Engineer: The target is a LytTR family two-component transcriptional regulator from Bacteroidota, possibly just one domain of it: MKLDILIFEDEQLSAERLEQLLARLDQNLEVVEVLSSVKQGVAWFKSNPNPDLILMDIHLTDGSCFELFNEVVIDVPVIFTTAYDEYAIKAFKVNSVDYILKPIDFEELVAAFEKFNKYRSQQPQVQSQLIQTLYEQISREGKYKQRFLVKLGEQLKRIESKDIAYFFFEDGLVWANSKSNLKLPMDYSLEQLEQMLDPRDFFRINRKMLIKLESVEKIHTYYNSRLKLVLQPDMGKDIIVSRERVNDFKEWIG

The starting binder is a nanobody: ELQLVESGGGLVQAGGSLTVSCAASGFTFSKYAMGWSRQAPGKERELVAYISYNGDTKYEDTVKGRFTISRDNAKNTLYLQMNSLKPEDTAMYYCARYRPQSKEVLYWGQGTQVTVSG

Structure prediction before any mutation:
């Protein structure tokens, strides 16, 4: 009995190559359609029987595959296809999601289908909570700056946003302090950094500081309806949320 | 083995009627979109009529109102009822399994000849 494969791929030559590889892999695999867009996918699931497996490109001509999942219920197995993207690959690995790197070669396709066949009866459906988690992880890393290149003398040093505890203005410069207490000069203003970084993770507490949520160790009430923070790593001075920022800070952190 | 076997072709006078049929085997007929294409002498094959797995139909403009595609999923059989036939309808008629969006043909039958005289 043939297994019906639905492919989402927006480049015709890539789709043709994938069909050829699937035919070579197993004559019992049948590509029932190649779709290139979210709109085509929505129409497909309204008018056609479910396939046995979906090979799903993350990026489609009119949006991401995650928009498709918001519009239709897909309760069949999915293997994602992706170009090399360090952050998308990490999200797939952390969440135990099946994926294949593009350009797809025969050996990777063999390995993916061996895994699919082995776990077919045990494989959980792609659930809405998993889809939301993937969307958040992939979209955040694509929308906000994940790394900075900073100059230390004649050396260029890379620091990941996830490893920064806070930014502060001091001595005419903007500094980053890492989780490991490494102080690095930045080529950006605090205003620029605030726009470049995920506001769920970073908050501007006053004119001189932009802090990361996980760096807040303790929160104390402070004179004149302000807040005093204890940060990790310790900065060695009082860290004050300005009066005008207190209400927004409470909403942001809680 | 997947097979599409057409029958019912023949010679018909202009203005007459004919039904061609296609017996399908080797796949779950009711799951798939099917259709009829035709090839007139010296021309490319062209889609004439299409029917989706759930019965929705589409016709080429020159046959609308004259031709009716239907399917019998219990008998694994596709039909094309052709009325008010014209000499222009003379062609080899092929049963095919189609991809529903692209209309690309996955499998062809061997064809049945329809010849309209007069």
């Amino acid at each position: 009995m043939k297994l019906d494969i639905l492919i989402f791929e927006d480049e015709q030559l890539s789709a043709e190559r994938l069909e050829q590889l699937l035919a070579r892999l197993d004559q019992n695999l049948e590509v029932v359609e190649v779709l290139s867009s979210v709109k085509q996918g929505v129409a497909w699931f309204k008018s056609n029987p479910n396939p046995d497996l979906i090979l799903m490109d993350i990026h489609l001509t009119d949006g991401s595959c995650f928009e498709l999942f918001n519009e239709v219920v897909i309760d069949v197995p999915v293997i994602f296809t992706t170009a090399y993207d360090e952050y998308a690959i990490k999200a797939f690995k952390v969440n135990s999601v099946d994926y294949i790197l593009k350009p797809i070669d025969f050996e990777e396709l063999v390995a993916a289908f061996e895994k699919f066949n082995k776990y077919r009866s045990q494989q959980p459906q792609v659930q809405s909570q998993l889809i939301q988690t993937l969307y958040e992880q992939i979209s955040r890393e694509g929308k906000y700056k994940q790394r900075f290149l900073v100059k230390l003398g004649e050396q260029l040093k890379r620091i990941e946003s996830k490893d920064i505890a806070y930014f502060f203005f001091e001595d005419g410069l903007v500094w980053a302090n890492s989780k490991s207490n490494l102080k690095l000069p930045m080529d950006y203003s605090l205003e620029q950094l605030e726009q470049m970084l995920d506001p769920r993770d970073f908050f501007r507490i006053n004119r001189k500081m932009l802090i990361k949520l996980e760096s807040v160790e303790k929160i104390h009430t402070y004179y004149n309806s302000r807040l005093k923070l204890v940060l990790q790593p310790d900065m060695g001075k009082d860290i004050i949320v300005s009066r005008e920022r207190v209400n927004d800070f409470k909403e942001w952190i809680g | 083995e997947l097979q599409l076997v057409e029958s019912g072709g023949g010679l018909v006078q202009a203005g007459g009627s004919l039904t061609v049929s296609c017996a399908a085997s080797g796949f779950t007929f009711s799951k798939y979109a099917m259709g009829w294409s035709r090839q007139a002498p010296g021309k490319e094959r062209e889609l004439v009529a299409y029917i989706s797995y759930n019965g929705d139909t589409k016709y080429e403009d020159t046959v609308k109102g004259r031709f009716t595609i239907s399917r019998d999923n219990a008998k694994n059989t596709l039909y094309l009822q052709m009325n008010s036939l014209k000499p222009e309808d003379t062609a080899m008629y092929y049963c095919a399994r189609y991809r529903p969006q692209s209309k690309e043909v996955l499998y062809w039958g061997q064809g049945t000849q329809v010849t309209v005289s007069g």

How does it sit?

Analyst: Every structure and outcome here is a computed prediction, not a laboratory measurement. Numbering is sequential along each chain, with no antibody scheme. In CDR1, K31 and Y32 meet target D4, while Y53 in CDR2 rests against target S47, N48 and P49. CDR3 follows the target's strand and loop from E30 to L35 and reaches its helical residues E19, Q40 and W44. This design is our first reference.

Engineer: The first step is R99S+Y107R, both in CDR3. R99 forms a salt bridge with target E19, hydrogen bonds to the V31 backbone and lies along V31 to E33. Y107 bonds to target K2 and leans on E30. What happens?

Analyst: The variant is predicted to bind far worse, with no reliable placement on the target. Serine probably cannot span arginine's reach, though either swap could be responsible.

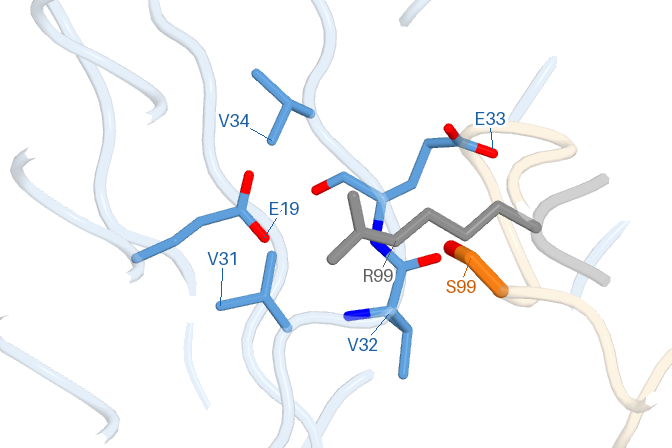
R99S is overlaid on the reference pose, with the old side chain gray, the new one orange and target E19 and V31 to V34 blue. The close-ups each come from a single predicted structure, whose polar contacts are dashed; some don't hold up in repeat predictions, and the text doesn't count them.

Engineer: What about K31H+R97K? K31 makes a salt bridge with target D4, and R97 in CDR3 makes one with target E30.

Analyst: Predicted binding is much worse, and no clear pose emerges. Histidine is mostly neutral and lysine lacks arginine's broad charged tip, so both bridges may suffer.

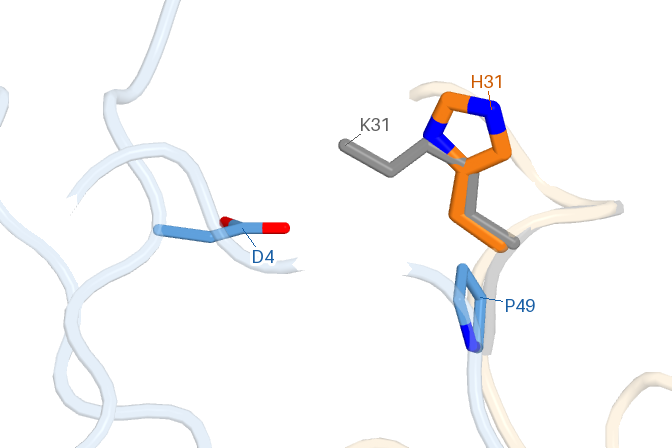
K31H is superimposed on the reference pose beside target D4 and P49.

Engineer: Next is K31R+E104K+V105A. K31 pairs with target D4, while E104 and V105 in CDR3 have no lasting contacts.

Analyst: This is predicted to bind better and becomes the reference. R31 keeps the bridge, touches target P49 and hydrogen bonds to the N50 backbone, although binder Y107 loses its bond to target K2. K104 and A105 find no steady partner. Arginine's larger tip plausibly helps, but so might added positive charge near an acidic surface.

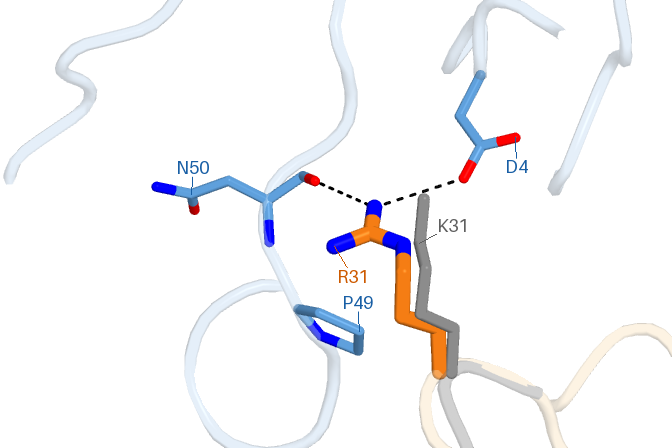
K31R appears with target D4, P49 and N50.

Engineer: And Q101M+A105V? In CDR3, Q101 lies against target E33 and L35, bonds to E33 through its own backbone, and also bonds to the Q40 backbone. A105 has no steady contact.

Analyst: The pair is predicted to bind better, so both swaps carry forward. M101 keeps the contacts with target E33 and L35 and trades the Q40 hydrogen bond for packing. V105 stays free, and binder Y107 regains target K2. A flexible, nonpolar side chain may suit the patch around L35, though its effect isn't isolated.

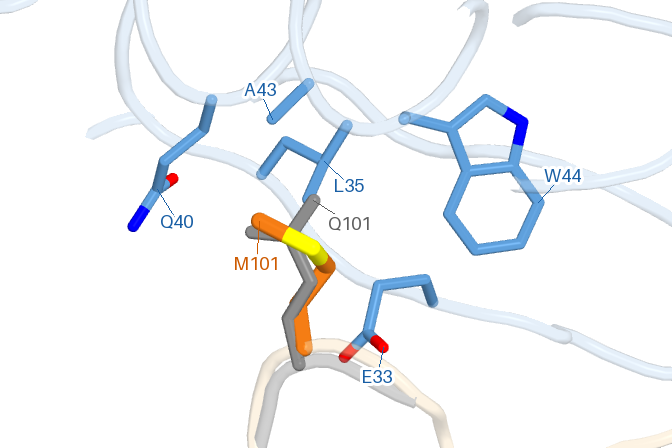
Q101M is shown among target E33, L35, Q40, A43 and W44.

Engineer: How does Y32N+Y53D+S102D fare? Y32 touches and hydrogen bonds to target D4, Y53 covers target S47 to P49, and S102 in CDR3 bonds to target E33.

Analyst: It is predicted to bind far worse, and its position is uncertain. It removes aromatic surface and brings negative charge toward an acidic site, either of which could hurt.

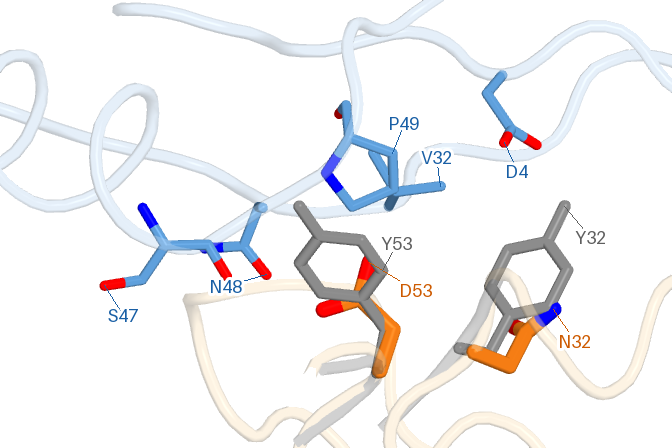
Y53D and Y32N are overlaid on the reference pose near target D4, V32 and S47 to P49.

Engineer: Take R31K+M101F. R31 engages target D4, P49 and N50, and M101 touches target E33, L35 and Q40.

Analyst: That one is predicted to bind worse, so the reference stays. K31 retains only the D4 bridge. F101 adds target A43 and W44, and binder K104 gains a bridge to target E19. However, binder P100 leaves target W44 and N48, and Y107 loses target K2. The ring may displace its neighbour, or the loss of arginine may matter more.

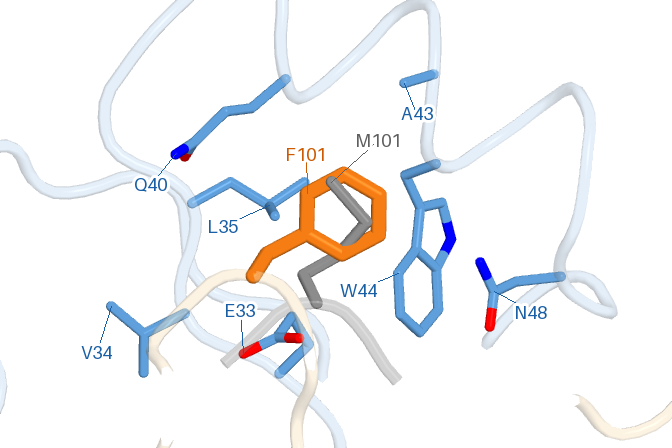
M101F is drawn with target E33 to L35, Q40, A43, W44 and N48.

Engineer: What of R99N+M101R? R99 links target E19 with V31 to E33, and M101 rests by target L35.

Analyst: Binding is predicted to be much worse, without a dependable pose. An arginine at 101 apparently cannot stand in for the one at 99, and its charge may fit poorly beside leucine.

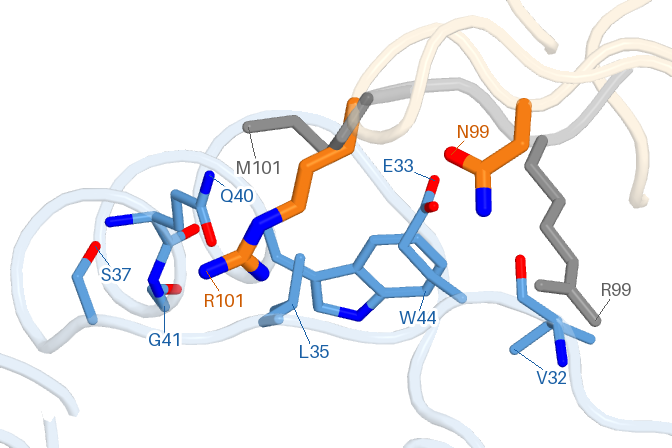
M101R and R99N are placed on the reference pose near target V32, E33, L35, Q40 and W44.

Engineer: Then N54G+K103L, in CDR2 and CDR3. Neither old residue holds a steady contact.

Analyst: The design is predicted to bind better and takes over as the reference. Neither new residue engages the target steadily, and binder Y53 loses target S47, so the contacts don't explain the gain. Glycine might ease a turn in the loop.

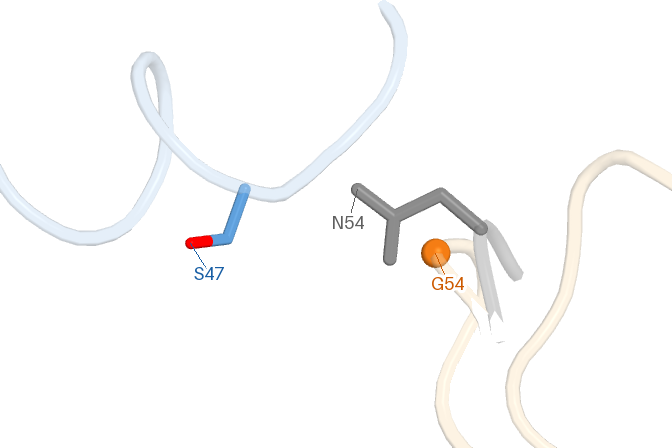
N54G is shown with target S47.

Engineer: How about R31L+Y107S? R31 meets target D4, P49 and N50. Y107 now hydrogen bonds to target K2 and E30 and lies against E30.

Analyst: It is predicted to bind far worse and cannot be placed with confidence. Leucine cannot pair with aspartate and serine lacks tyrosine's reach, so both sites probably weaken.

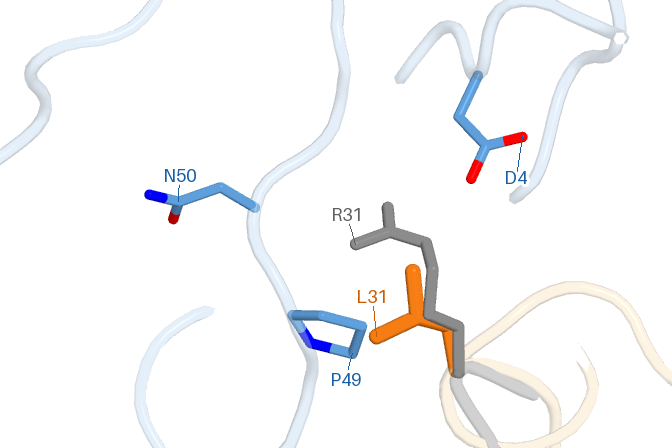
R31L is laid over the reference pose beside target D4, P49 and N50.

Engineer: Consider R99L+S102M. R99 bonds to target E19 and V31, while S102 bonds to target E33 through both backbone and side chain.

Analyst: Much worse binding is predicted, with no settled pose. These nonpolar replacements offer bulk, but likely sacrifice the side-chain bonds that align CDR3.

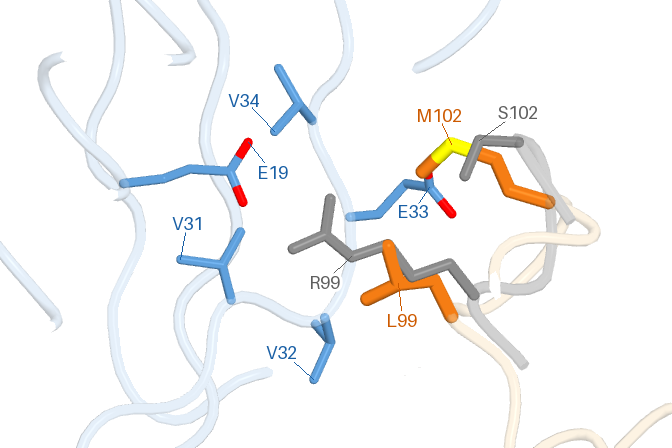
R99L and S102M are overlaid on the reference pose with target E19 and V31 to V34.

Engineer: And R31I+Y53Q+R97Y? The arginines pair with target D4 and E30 respectively, and Y53 rests on target N48 and P49.

Analyst: This combination is predicted to bind far worse, leaving no trustworthy contacts to read. Losing the charge pairs is a plausible cause, though the missing ring at 53 could contribute.

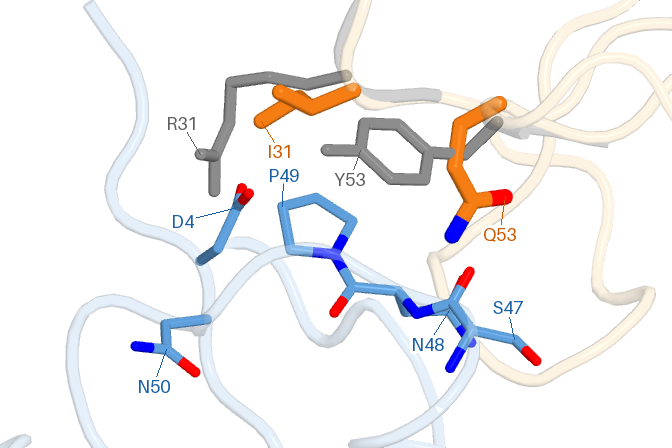
R31I and Y53Q are superimposed on the reference pose by target D4 and S47 to N50.

Engineer: What does M101F+V105A do? M101 now touches target W44 as well as E33, L35 and Q40. V105 has no regular partner.

Analyst: It is predicted to bind worse. F101 keeps those contacts and adds target A43, while A105 stays free, so the contacts alone don't explain it. Both phenylalanine variants fall behind, which suggests that methionine's flexibility fits better, but each includes another swap.

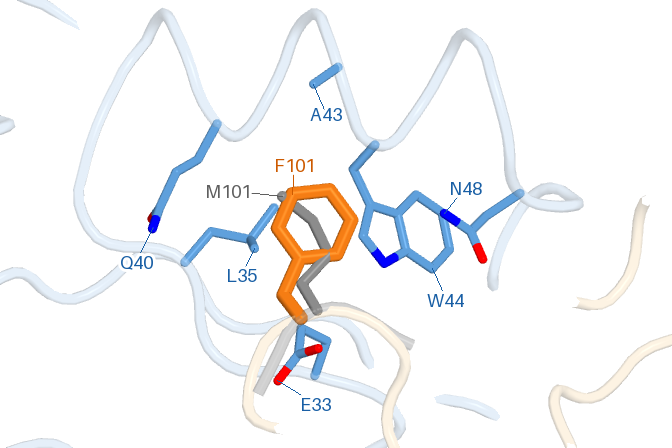
M101F appears among target E33, L35, Q40, A43, W44 and N48.

Engineer: Now Y53M+L106Y. Y53 lies on target N48 and P49, and L106 in CDR3 only grazes target E30 and V31.

Analyst: The prediction is far worse binding, with no convincing placement. Aromatic rings often stack well on proline, which methionine may not reproduce. A tyrosine at 106 could also crowd the target's strand.

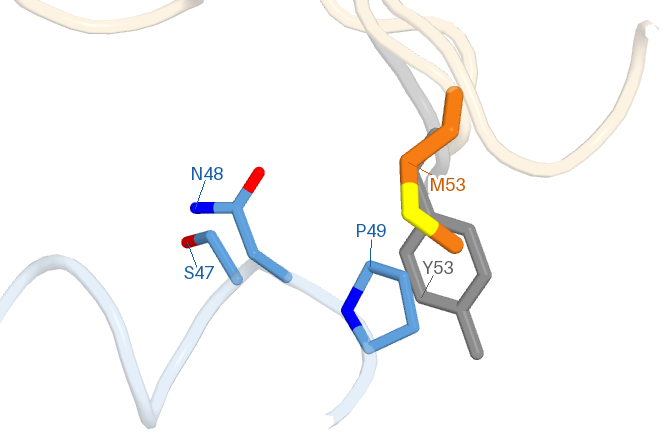
Y53M is drawn beside target S47, N48 and P49.

Engineer: What follows from R97D+M101Y? R97 pairs with target E30, and M101 sits among target E33, L35, Q40 and W44.

Analyst: The variant is predicted to bind much worse, and its pose is unresolved. Aspartate would likely repel E30, while tyrosine may be too rigid for the space methionine fills.

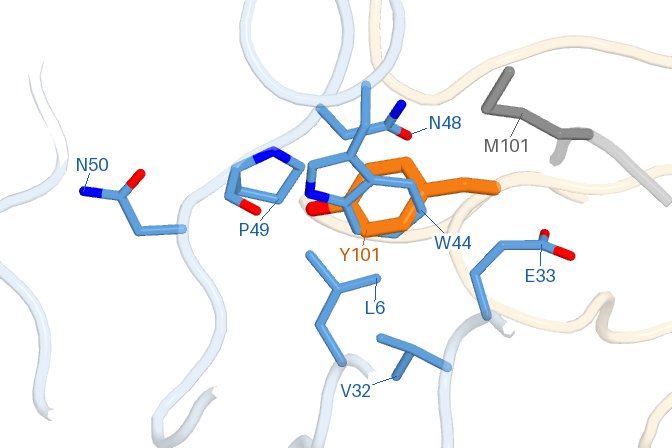
M101Y is overlaid on the reference pose near target V32, E33, W44 and N48 to N50.

Engineer: And F27G+R99S? F27 in CDR1 just brushes target M1, while R99 holds target E19 and V31 to E33.

Analyst: It is predicted to bind far worse, with no reliable pose. Every variant lacking R99 shares that result, which points toward the arginine, although removing F27 could also loosen CDR1.

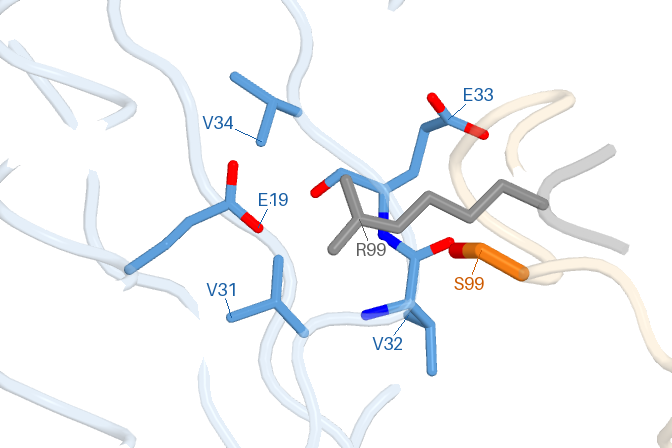
R99S is set on the reference pose with target E19 and V31 to V34.

Engineer: Which design comes out best?

Analyst: The one carrying K31R+N54G+Q101M+K103L+E104K. It is predicted to bind far better than the start, with moderate confidence in the modelled interface. Its sequence is: ELQLVESGGGLVQAGGSLTVSCAASGFTFSRYAMGWSRQAPGKERELVAYISYGGDTKYEDTVKGRFTISRDNAKNTLYLQMNSLKPEDTAMYYCARYRPMSLKVLYWGQGTQVTVSG

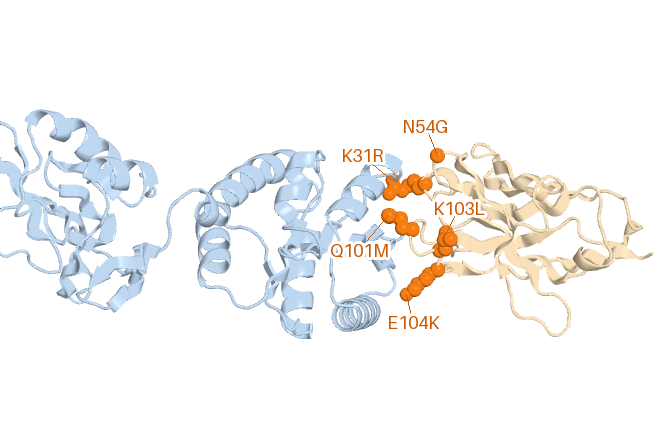
The whole final complex shows the target in pale blue and the binder in pale orange, with side chains that differ from the start as orange spheres.

Engineer: So what does this target want from a binder?

Analyst: The predictions favor arginines at binder positions 31, 97 and 99, facing target D4, E30 and E19 respectively, with R31 and R99 also bonding to the target's backbone. They favor a flexible, nonpolar methionine at 101 against target L35, Q40 and W44, with binder P100 alongside. Tyrosines at 32, 53 and 107 supply packing or hydrogen bonds, and a small polar serine at 102 holds target E33. Binder G54, L103 and K104 accompany predicted gains without steady contacts.

Every step combines swaps, so these preferences remain inferences. The predictions argue against removing those arginines or tyrosines, placing acids opposite the target's acids, or putting a ring or positive charge at 101.